The starting design is an antibody variable fragment directed against a DUF11 domain-containing protein from Bacilli. Its VH and VL loops sit across several strands of the target and the loops that join them.

Target sequence: KPEAIITPEYKNGKIKAEKTVNNPAPKLGEEVEYRITFRNVVEHGKLAKVKIKDELPNSLEFVEGSERAEGDNPKPLHVKVKNGIVLAEYPEITDTKERSIIFKAKV

Starting design: VH: EVQLLESGGGLVQPGGSLRLSCAASGFFSKGSWSSWVRQAPGKGLELVSDIEPSSFDYATYYSDSVKDRFTISRDDSKNTLYLQMNSLRAEDTAVYYCTVTNSNGADYWGQGTLVTVSS VL: DIQLTQSPSSLSASVGDRVTITCRASQSDSYGSSGNFHWYQQKPGKAPKLLIYRASRLQSGVPSRFSGSGSGTDFTLTISSLQPEDFATYYCQHDDDKVLTFGGGTKVEIK

Predicted starting complex, target first:
């Protein structure tokens, strides 16, 4: 199970995050979809910055072009994938709405 | 597969200029990372410059040895990478390679083009 | 910046020998990741060719006698049974967001 590292900077906020996969036992050659979801859980608090890092294990290959972001503004400043490492950074978040980074990998 | 071909090398006097081109045959992914790497005669490999894909606004990096003299650029519509080299010095003599790297870290290299800077 | 030190700088070996080349980084990758380390082969007069990427993944078309391993600051390229066509110089490489760094190379001579 891949692990994601989420590094928030707080100003009166608190983060809740989860990483899920649509198929935890894929067959060889099958694509799977990962979703990293987070939100600020403190009403009227804020997250000054949120950085997300997720490194695919060497048994998985990132599916080119599959990365995307879902959720309300602000959108992430970027979603970058290099050497099988997914990186994303969000600007200041002042609501409690859910946001996600989604990408696919192949066994 | 992607095949890369460098051109534009040659003999030039110190202080001169050259423009290198790298043409990709096949797909030159708009999400790919691209670099110029050089190798002086009998020496190892040295990064010259790197350019990020369009998703990062084509941000550029230059090694200290070439900063302010060389300019990297890319034209994704023509599958071409460029290196403008100004104020050339004898120590810039090298074979210059272009590279393209995908999001998984697999890459491709051209065959190189020789730049010789001498009086 | 990360500096890469390869060992040995050169070696001579016989066809069929097991060859091991090491690469030591001066510090851990900024992401704590082995995925930013790669190995290249370069034959005289030719461009470098990727052998191993993300520390241990074999590039398409590369013979299975090549393998890579390592994590943190210590990485190893192994040729399980040296062949005459493996006469070349081998480079490790670290690929950061902003900087590509190469090791000094290891020249392998068949004898």
């Amino acid at each position: 199970k891949p692990e994601a590292i989420i590094t928030p900077e707080y100003k009166n906020g608190k983060i809740k995050a989860e990483k899920t996969v649509n198929n935890p036992a894929p067959k060889l050659g099958e694509e799977v979809e990962y979703r990293i979801t987070f939100r600020n859980v403190v009403e009227h608090g804020k997250l000054a910055k949120v950085k997300i890092k997720d490194e695919l294990p060497n048994s998985l290959e990132f599916v080119e072009g599959s990365e995307r972001a879902e959720g309300d503004n602000p959108k992430p400043l970027h979603v970058k994938v290099k050497n099988g490492i997914v990186l994303a950074e969000y600007p200041e978040i002042t609501d409690t709405k859910e946001r996600s980074i989604i990408f696919k990998a192949k066994v | 597969e992607v095949q890369l071909l460098e051109s534009g090398g040659g003999l030039v006097q110190p202080g001169g200029s050259l423009r290198l081109s790298c043409a990709a045959s096949g797909f030159f992914s708009k999400g790919s990372w691209s670099s110029w790497v050089r190798q002086a005669p009998g020496k190892g490999l040295e990064l010259v410059s790197d350019i990020e894909p369009s998703s990062f606004d084509y941000a550029t990096y230059y090694s200290d040895s070439v900063k302010d003299r060389f300019t990297i650029s890319r034209d994704d519509s023509k599958n071409t990478l460029y290196l403008q080299m100004n104020s050339l010095r004898a120590e810039d003599t090298a074979v210059y390679y272009c590279t393209v790297t995908n999001s998984n870290g697999a890459d491709y290299w051209g065959q190189g083009t020789l730049v010789t800077v001498s009086s | 910046d990360i500096q890469l030190t390869q060992s040995p700088s050169s070696l001579s070996a016989s066809v069929g020998d097991r060859v091991t080349i090491t690469c030591r980084a001066s510090q851990s990758d900024s992401y704590g990741s082995s995925g930013n380390f790669h190995w290249y082969q370069q034959k005289p007069g030719k461009a470098p060719k990727l052998l191993i990427y993300r520390a241990s993944r074999l590039q398409s078309g590369v013979p299975s006698r090549f393998s890579g391993s390592g994590s943190g600051t210590d990485f190893t390229l192994t040729i399980s049974s040296l062949q005459p066509e493996d006469f070349a110089t081998y480079y490790c490489q670290h690929d950061d967001d902003k900087v590509l760094t190469f090791g000094g190379g290891t020249k392998v001579e068949i004898k």

Numbering runs sequentially along each chain. Binder residues carry the label VH or VL, and unlabelled residues belong to the target. All structures and changes in binding come from computer prediction, with no laboratory measurement.

At the centre, VH Ser103 and Asn104 rest against Phe62, and VH Ser103 pairs its backbone with Asn83 and Gly84. VH Phe56 lies against His78 and Lys80, while VL Asp95 and Asp97 form salt bridges with Lys82 and Lys80, respectively. Each trial modifies the best design so far, called the baseline.

Trial 1 introduces VL p.Ser34Ile/p.Asp95Ser. VL Ser34 only grazes Glu55, whereas VL Asp95 binds Lys82 and Asn83. Predicted affinity is essentially unchanged, and the baseline stays. VL Ser95 still hydrogen-bonds to Asn83, suggesting that the lost salt bridge is dispensable here.

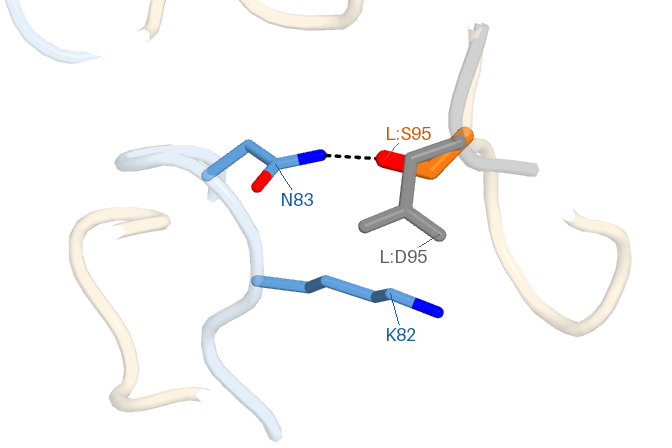
VL p.Asp95Ser beside Lys82 and Asn83, with the old side chain gray, the new one orange and target residues blue. Dashes in these pictures mark polar contacts in a single prediction; the text counts only contacts that most of the models share.

Trial 2 combines VH p.Ser103Thr/p.Gly105Val with VL p.Arg57Ser/p.Asp97Gly. VH Ser103 hydrogen-bonds to Glu64, Val81, Asn83 and Gly84, and VH Gly105 skims Asn83. VL Arg57 and Asp97 pair with Glu61 and Lys80. The combination is expected to reduce affinity. The binder repositions, both salt bridges vanish, and VH Thr103 keeps only its hydrogen bonding to Gly84. Any of these losses could contribute.

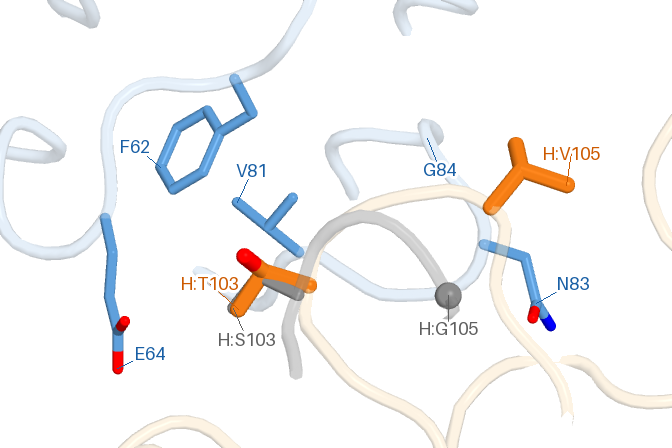
VH p.Ser103Thr/p.Gly105Val with Phe62, Glu64, Val81, Asn83 and Gly84.

Trial 3 tests VH p.Gly31Tyr/p.Phe56Tyr. The glycine has no consistent partner, and the phenylalanine touches His78 and Lys80. This pair is expected to enhance affinity and becomes the baseline. VH Tyr31 covers Glu64 and Gly65. VH Tyr56 retains the ring contacts and adds hydrogen bonds to Glu67 and the Val81 backbone, so its hydroxyl probably suits this polar site.

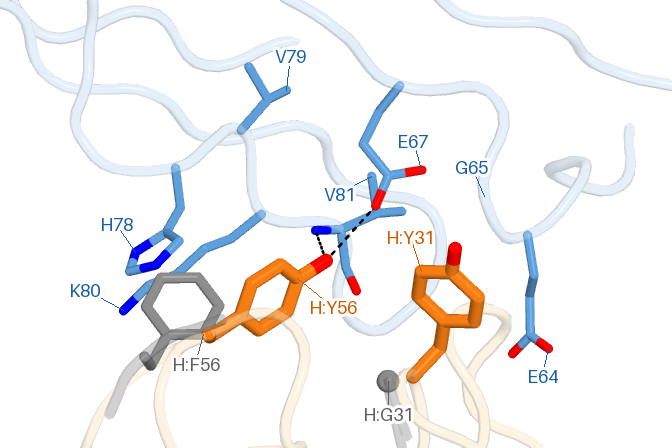
VH p.Gly31Tyr/p.Phe56Tyr near Glu64, Gly65, Glu67 and His78 through Val81.

Trial 4 makes VH p.Ser103Glu/p.Asn104Phe and VL p.Tyr31Phe/p.Asp96Val. VH Ser103 hydrogen-bonds to Glu64, VH Asn104 to the Phe62 backbone, and the VL Asp96 backbone to Lys82. VL Tyr31 touches Ile5 and Lys53. A large reduction in affinity is expected. Those hydrogen bonds disappear, and VH Glu103 brings negative charge close to Glu64, a likely source of repulsion.

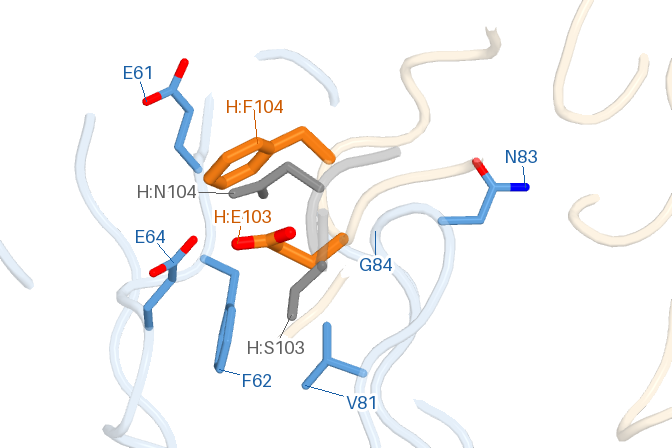
VH p.Ser103Glu/p.Asn104Phe among Glu61, Phe62, Glu64, Val81, Asn83 and Gly84.

Trial 5 pairs VH p.Tyr56Phe with VL p.Gly35Ser. The tyrosine bonds to Glu67 and Val81, and the glycine backbone to Glu55. Affinity is expected to fall. The binder settles differently, and although VL Ser35 hydrogen-bonds to Glu55, VH Phe56 lacks both tyrosine bonds. The missing hydroxyl is the likelier cause.

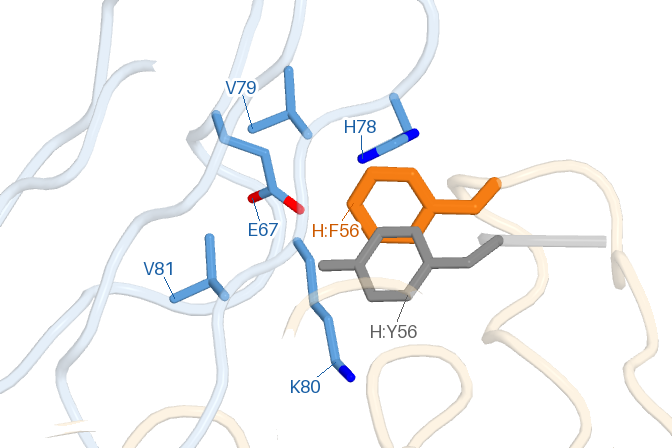
VH p.Tyr56Phe with Glu67 and His78 through Val81.

Trial 6 applies VH p.Tyr56Trp and VL p.Gly35Ser/p.Arg57Glu/p.Asp96Asn. Besides the tyrosine and glycine contacts just described, this involves the bonds of VL Arg57 to the Asn58 and Leu60 backbones and of VL Asp96 to Lys82. The set is expected to reduce affinity. VH Trp56 bonds to the Val79 backbone instead of Glu67 and Val81, VL Glu57 bonds only to Asn58, and VL Asn96 loses contact. A larger ring apparently cannot reproduce tyrosine's interactions, though the blame may be shared.

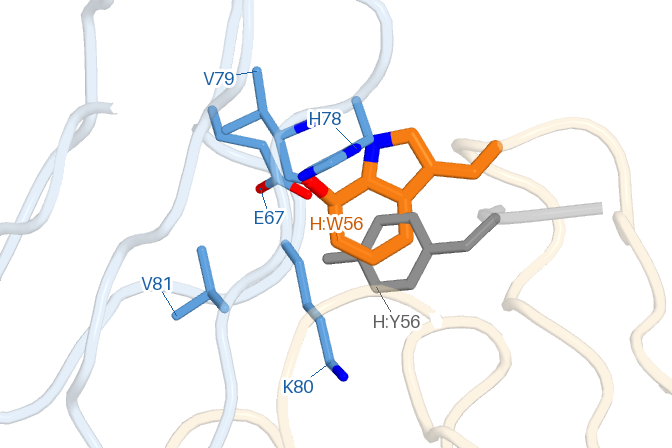
VH p.Tyr56Trp with Glu67 and His78 through Val81.

Trial 7 brings together VH p.Ser55Lys and VL p.Tyr31Trp/p.Ser34Val/p.Gly35Ser. VH Ser55 brushes His78, VL Tyr31 touches Ile5 and Lys53, and VL Ser34 and Gly35 bond to Glu55. Enhanced affinity is expected, and all these replacements enter the baseline. VH Lys55 forms a salt bridge with Glu67 and bonds to the Gly65 and Glu67 backbones. VL Trp31 spreads over Lys51, Lys53, Leu87 and Ala88, and VL Ser35 bonds to Lys53 and Glu55. Charge pairing and broader packing plausibly outweigh the contact lost at VL Val34.

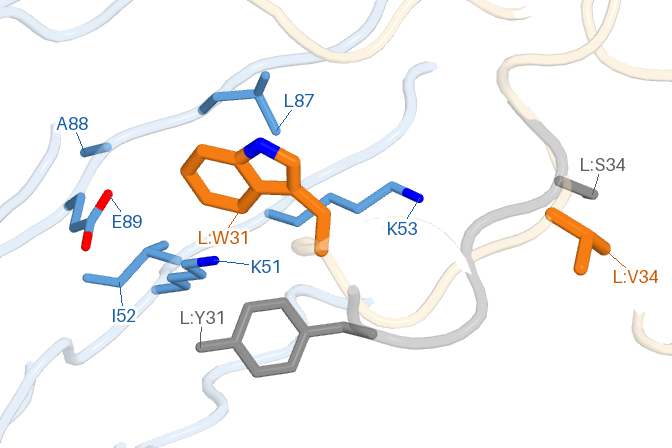
VL p.Tyr31Trp/p.Ser34Val near Lys51 through Lys53 and Leu87 through Glu89, with the old binder overlaid on the new pose.

Trial 8 examines VH p.Tyr31Arg/p.Asp57Tyr. The tyrosine covers Glu64 and Gly65, and the aspartate hydrogen-bonds to His78. The expected effect is reduced affinity. VH Arg31 touches Glu64 without forming a salt bridge, and VH Tyr57 meets His78 without a hydrogen bond. Neither seems to make up for what it displaces.

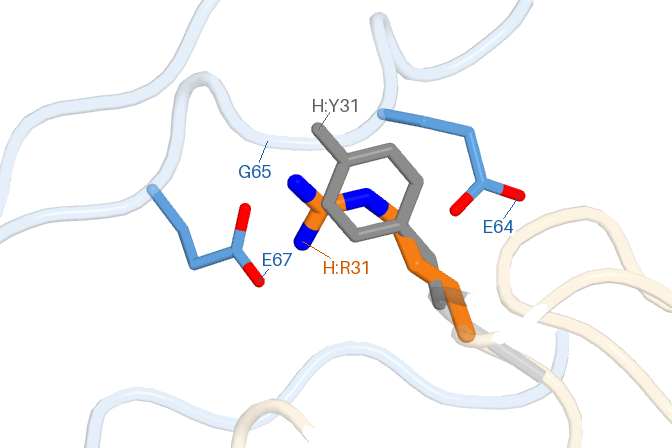
VH p.Tyr31Arg beside Glu64, Gly65 and Glu67.

Trial 9 joins VH p.Ser29Gln/p.Asp57Tyr to VL p.Ser35Asp/p.Asp95Gln. The outgoing residues bind, in order, Glu64, His78, Lys53 with Glu55, and Lys82. This design is expected to bind more weakly. All these polar bonds are lost, and VL Asp35 sits close to the like-charged Glu55, which probably adds to the cost.

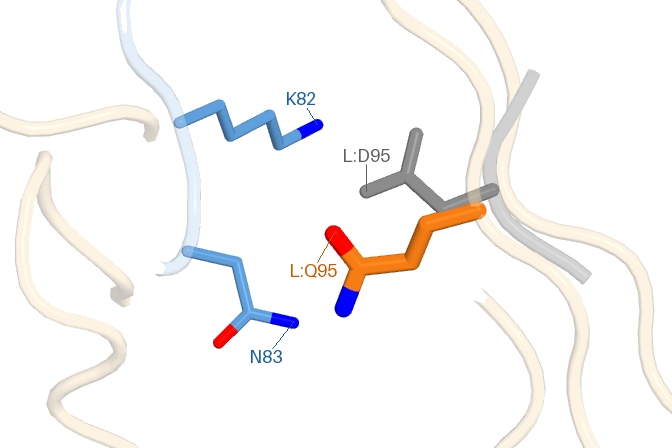
VL p.Asp95Gln beside Lys82 and Asn83.

Trial 10 consists of VH p.Ala106Lys and VL p.Asp97Trp. The alanine makes no regular contact, while the aspartate pairs with Lys80 and touches Leu87. These replacements are expected to enhance affinity, and both are carried forward. VL Trp97 lies across Lys80, Val81, Lys82, Ile85 and Leu87. Since VH Lys106 finds no lasting partner, the likelier explanation is that the indole covers hydrophobic residues and lysine carbon chains well enough to outweigh the lost salt bridge.

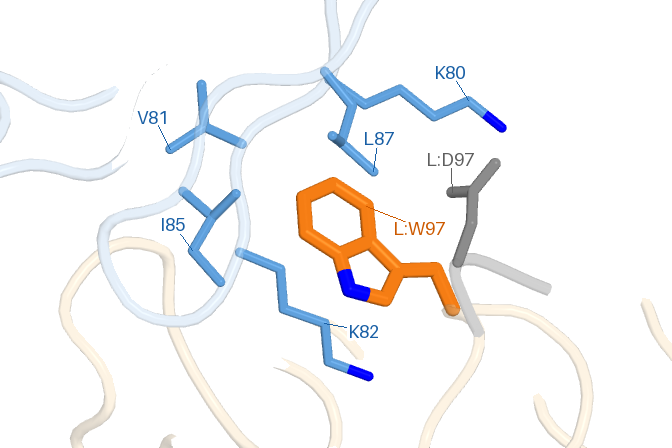
VL p.Asp97Trp with Lys80, Val81, Lys82, Ile85 and Leu87.

Trial 11 makes VH p.Lys55Ser and VL p.Trp31Tyr. The lysine binds Gly65 and Glu67, and the tryptophan contacts Lys51, Lys53 and Leu87. Lower affinity is expected. VL Tyr31 reaches the same partners, but VH Ser55 merely brushes His78, which points toward the lysine as the greater loss.

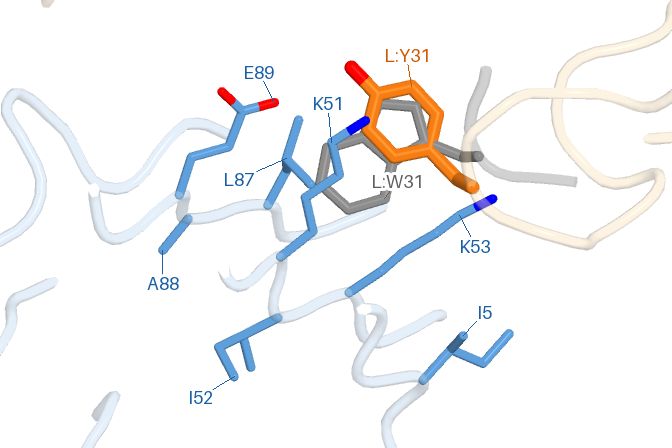
VL p.Trp31Tyr near Ile5, Lys51 through Lys53 and Leu87 through Glu89.

Trial 12 couples VH p.Tyr56Ser with VL p.Asp95Glu. The tyrosine engages Glu67, His78, Lys80 and Val81, and the aspartate pairs with Lys82. The pair is expected to reduce affinity. VL Glu95 preserves the salt bridge, whereas VH Ser56 scarcely reaches the target. A hydroxyl seems insufficient without a ring to position it.

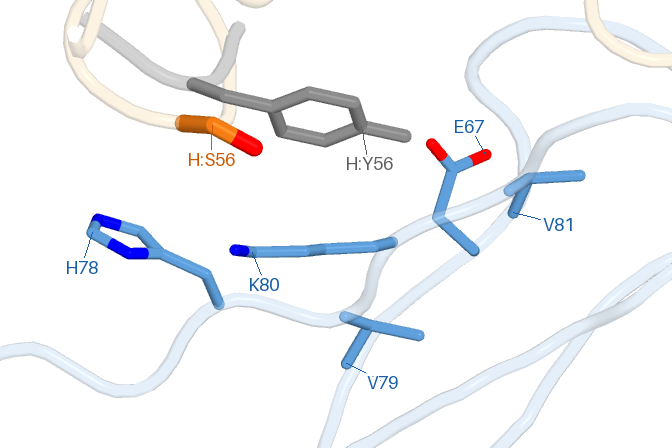
VH p.Tyr56Ser with Glu67 and His78 through Val81.

Trial 13 introduces VH p.Asp57Gly and VL p.Trp97Asp. The aspartate bonds to His78, and the tryptophan spans the patch from Lys80 to Leu87. Predicted affinity declines. VH Gly57 loses contact, and VL Asp97 touches only Leu87 without recovering its salt bridge. Both losses may matter.

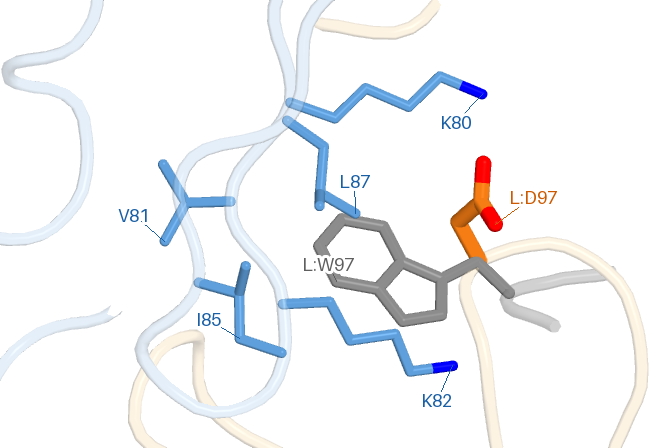
VL p.Trp97Asp with Lys80, Val81, Lys82, Ile85 and Leu87.

Trial 14 tests VH p.Tyr56Phe with VL p.Trp97Asp, replacing the rings that meet Lys80 and Val81 from either chain. This is expected to reduce affinity sharply. VH Phe56 lacks the bonds to Glu67 and Val81, and VL Asp97 again touches only Leu87. Weakening both holds on the same strand probably compounds the damage.

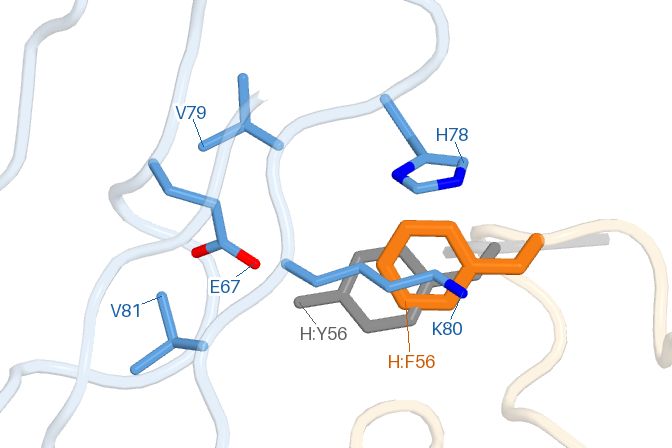
VH p.Tyr56Phe with Glu67 and His78 through Val81.

Trial 15 combines VH p.Tyr56Lys/p.Ser103Met with VL p.Ser33Val/p.Asp95Leu. The outgoing residues form polar bonds with partners that include, in order, Glu67, Glu64, Lys53 and Lys82. Affinity is expected to drop steeply. The model finds no reliable binding arrangement, so new contacts cannot be read and no single replacement can be blamed.

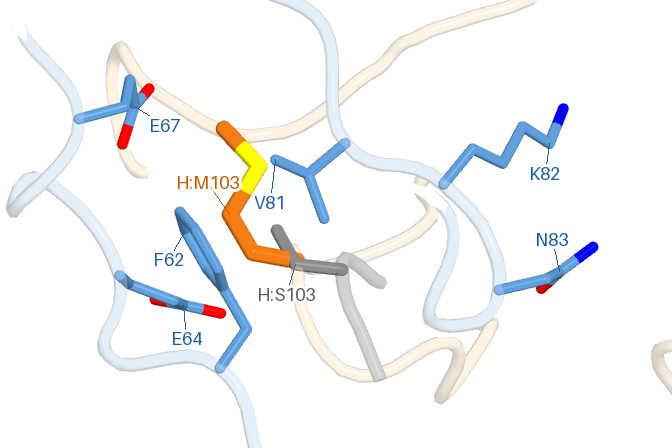
VH p.Ser103Met near Phe62, Glu64, Glu67 and Val81 through Asn83.

The best design is that of trial 10, carrying VH p.Gly31Tyr/p.Ser55Lys/p.Phe56Tyr/p.Ala106Lys and VL p.Tyr31Trp/p.Ser34Val/p.Gly35Ser/p.Asp97Trp. Its interface is modelled with confidence, and its predicted affinity is much greater than that of the starting design.

Final design: VH: EVQLLESGGGLVQPGGSLRLSCAASGFFSKYSWSSWVRQAPGKGLELVSDIEPSKYDYATYYSDSVKDRFTISRDDSKNTLYLQMNSLRAEDTAVYYCTVTNSNGKDYWGQGTLVTVSS VL: DIQLTQSPSSLSASVGDRVTITCRASQSDSWGSVSNFHWYQQKPGKAPKLLIYRASRLQSGVPSRFSGSGSGTDFTLTISSLQPEDFATYYCQHDDWKVLTFGGGTKVEIK

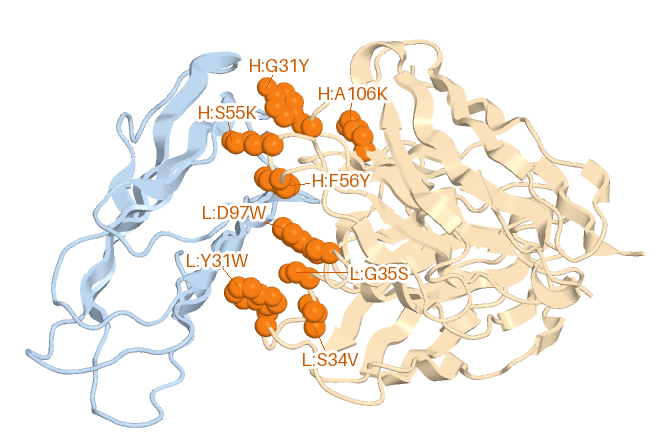
The final complex, with the target pale blue, the binder pale orange and side chains that differ from the start as orange spheres.

For this target, the predictions favor aromatic cover of the Lys80 strand, secured by well-placed polar bonds. Tyrosine at VH 56 supplies both a ring and a hydroxyl, while tryptophan at VL 97 extends the cover to Ile85 and Leu87. Lysine at VH 55 complements Glu67, and aspartate at VH 57 bonds to His78. At the centre, a small serine at VH 103 and asparagine at VH 104 fit against Phe62 and the neighbouring backbone. Rings at VH 31 and VL 31 and serine at VL 35 fill out the edges, while VL 95 appears more tolerant.

The predictions disfavor acidic side chains beside Glu64 or Glu55, larger residues at VH 103, and loss of the VH 56 tyrosine or VL 97 tryptophan. Because replacements were always tested in groups, each of these individual preferences remains an inference.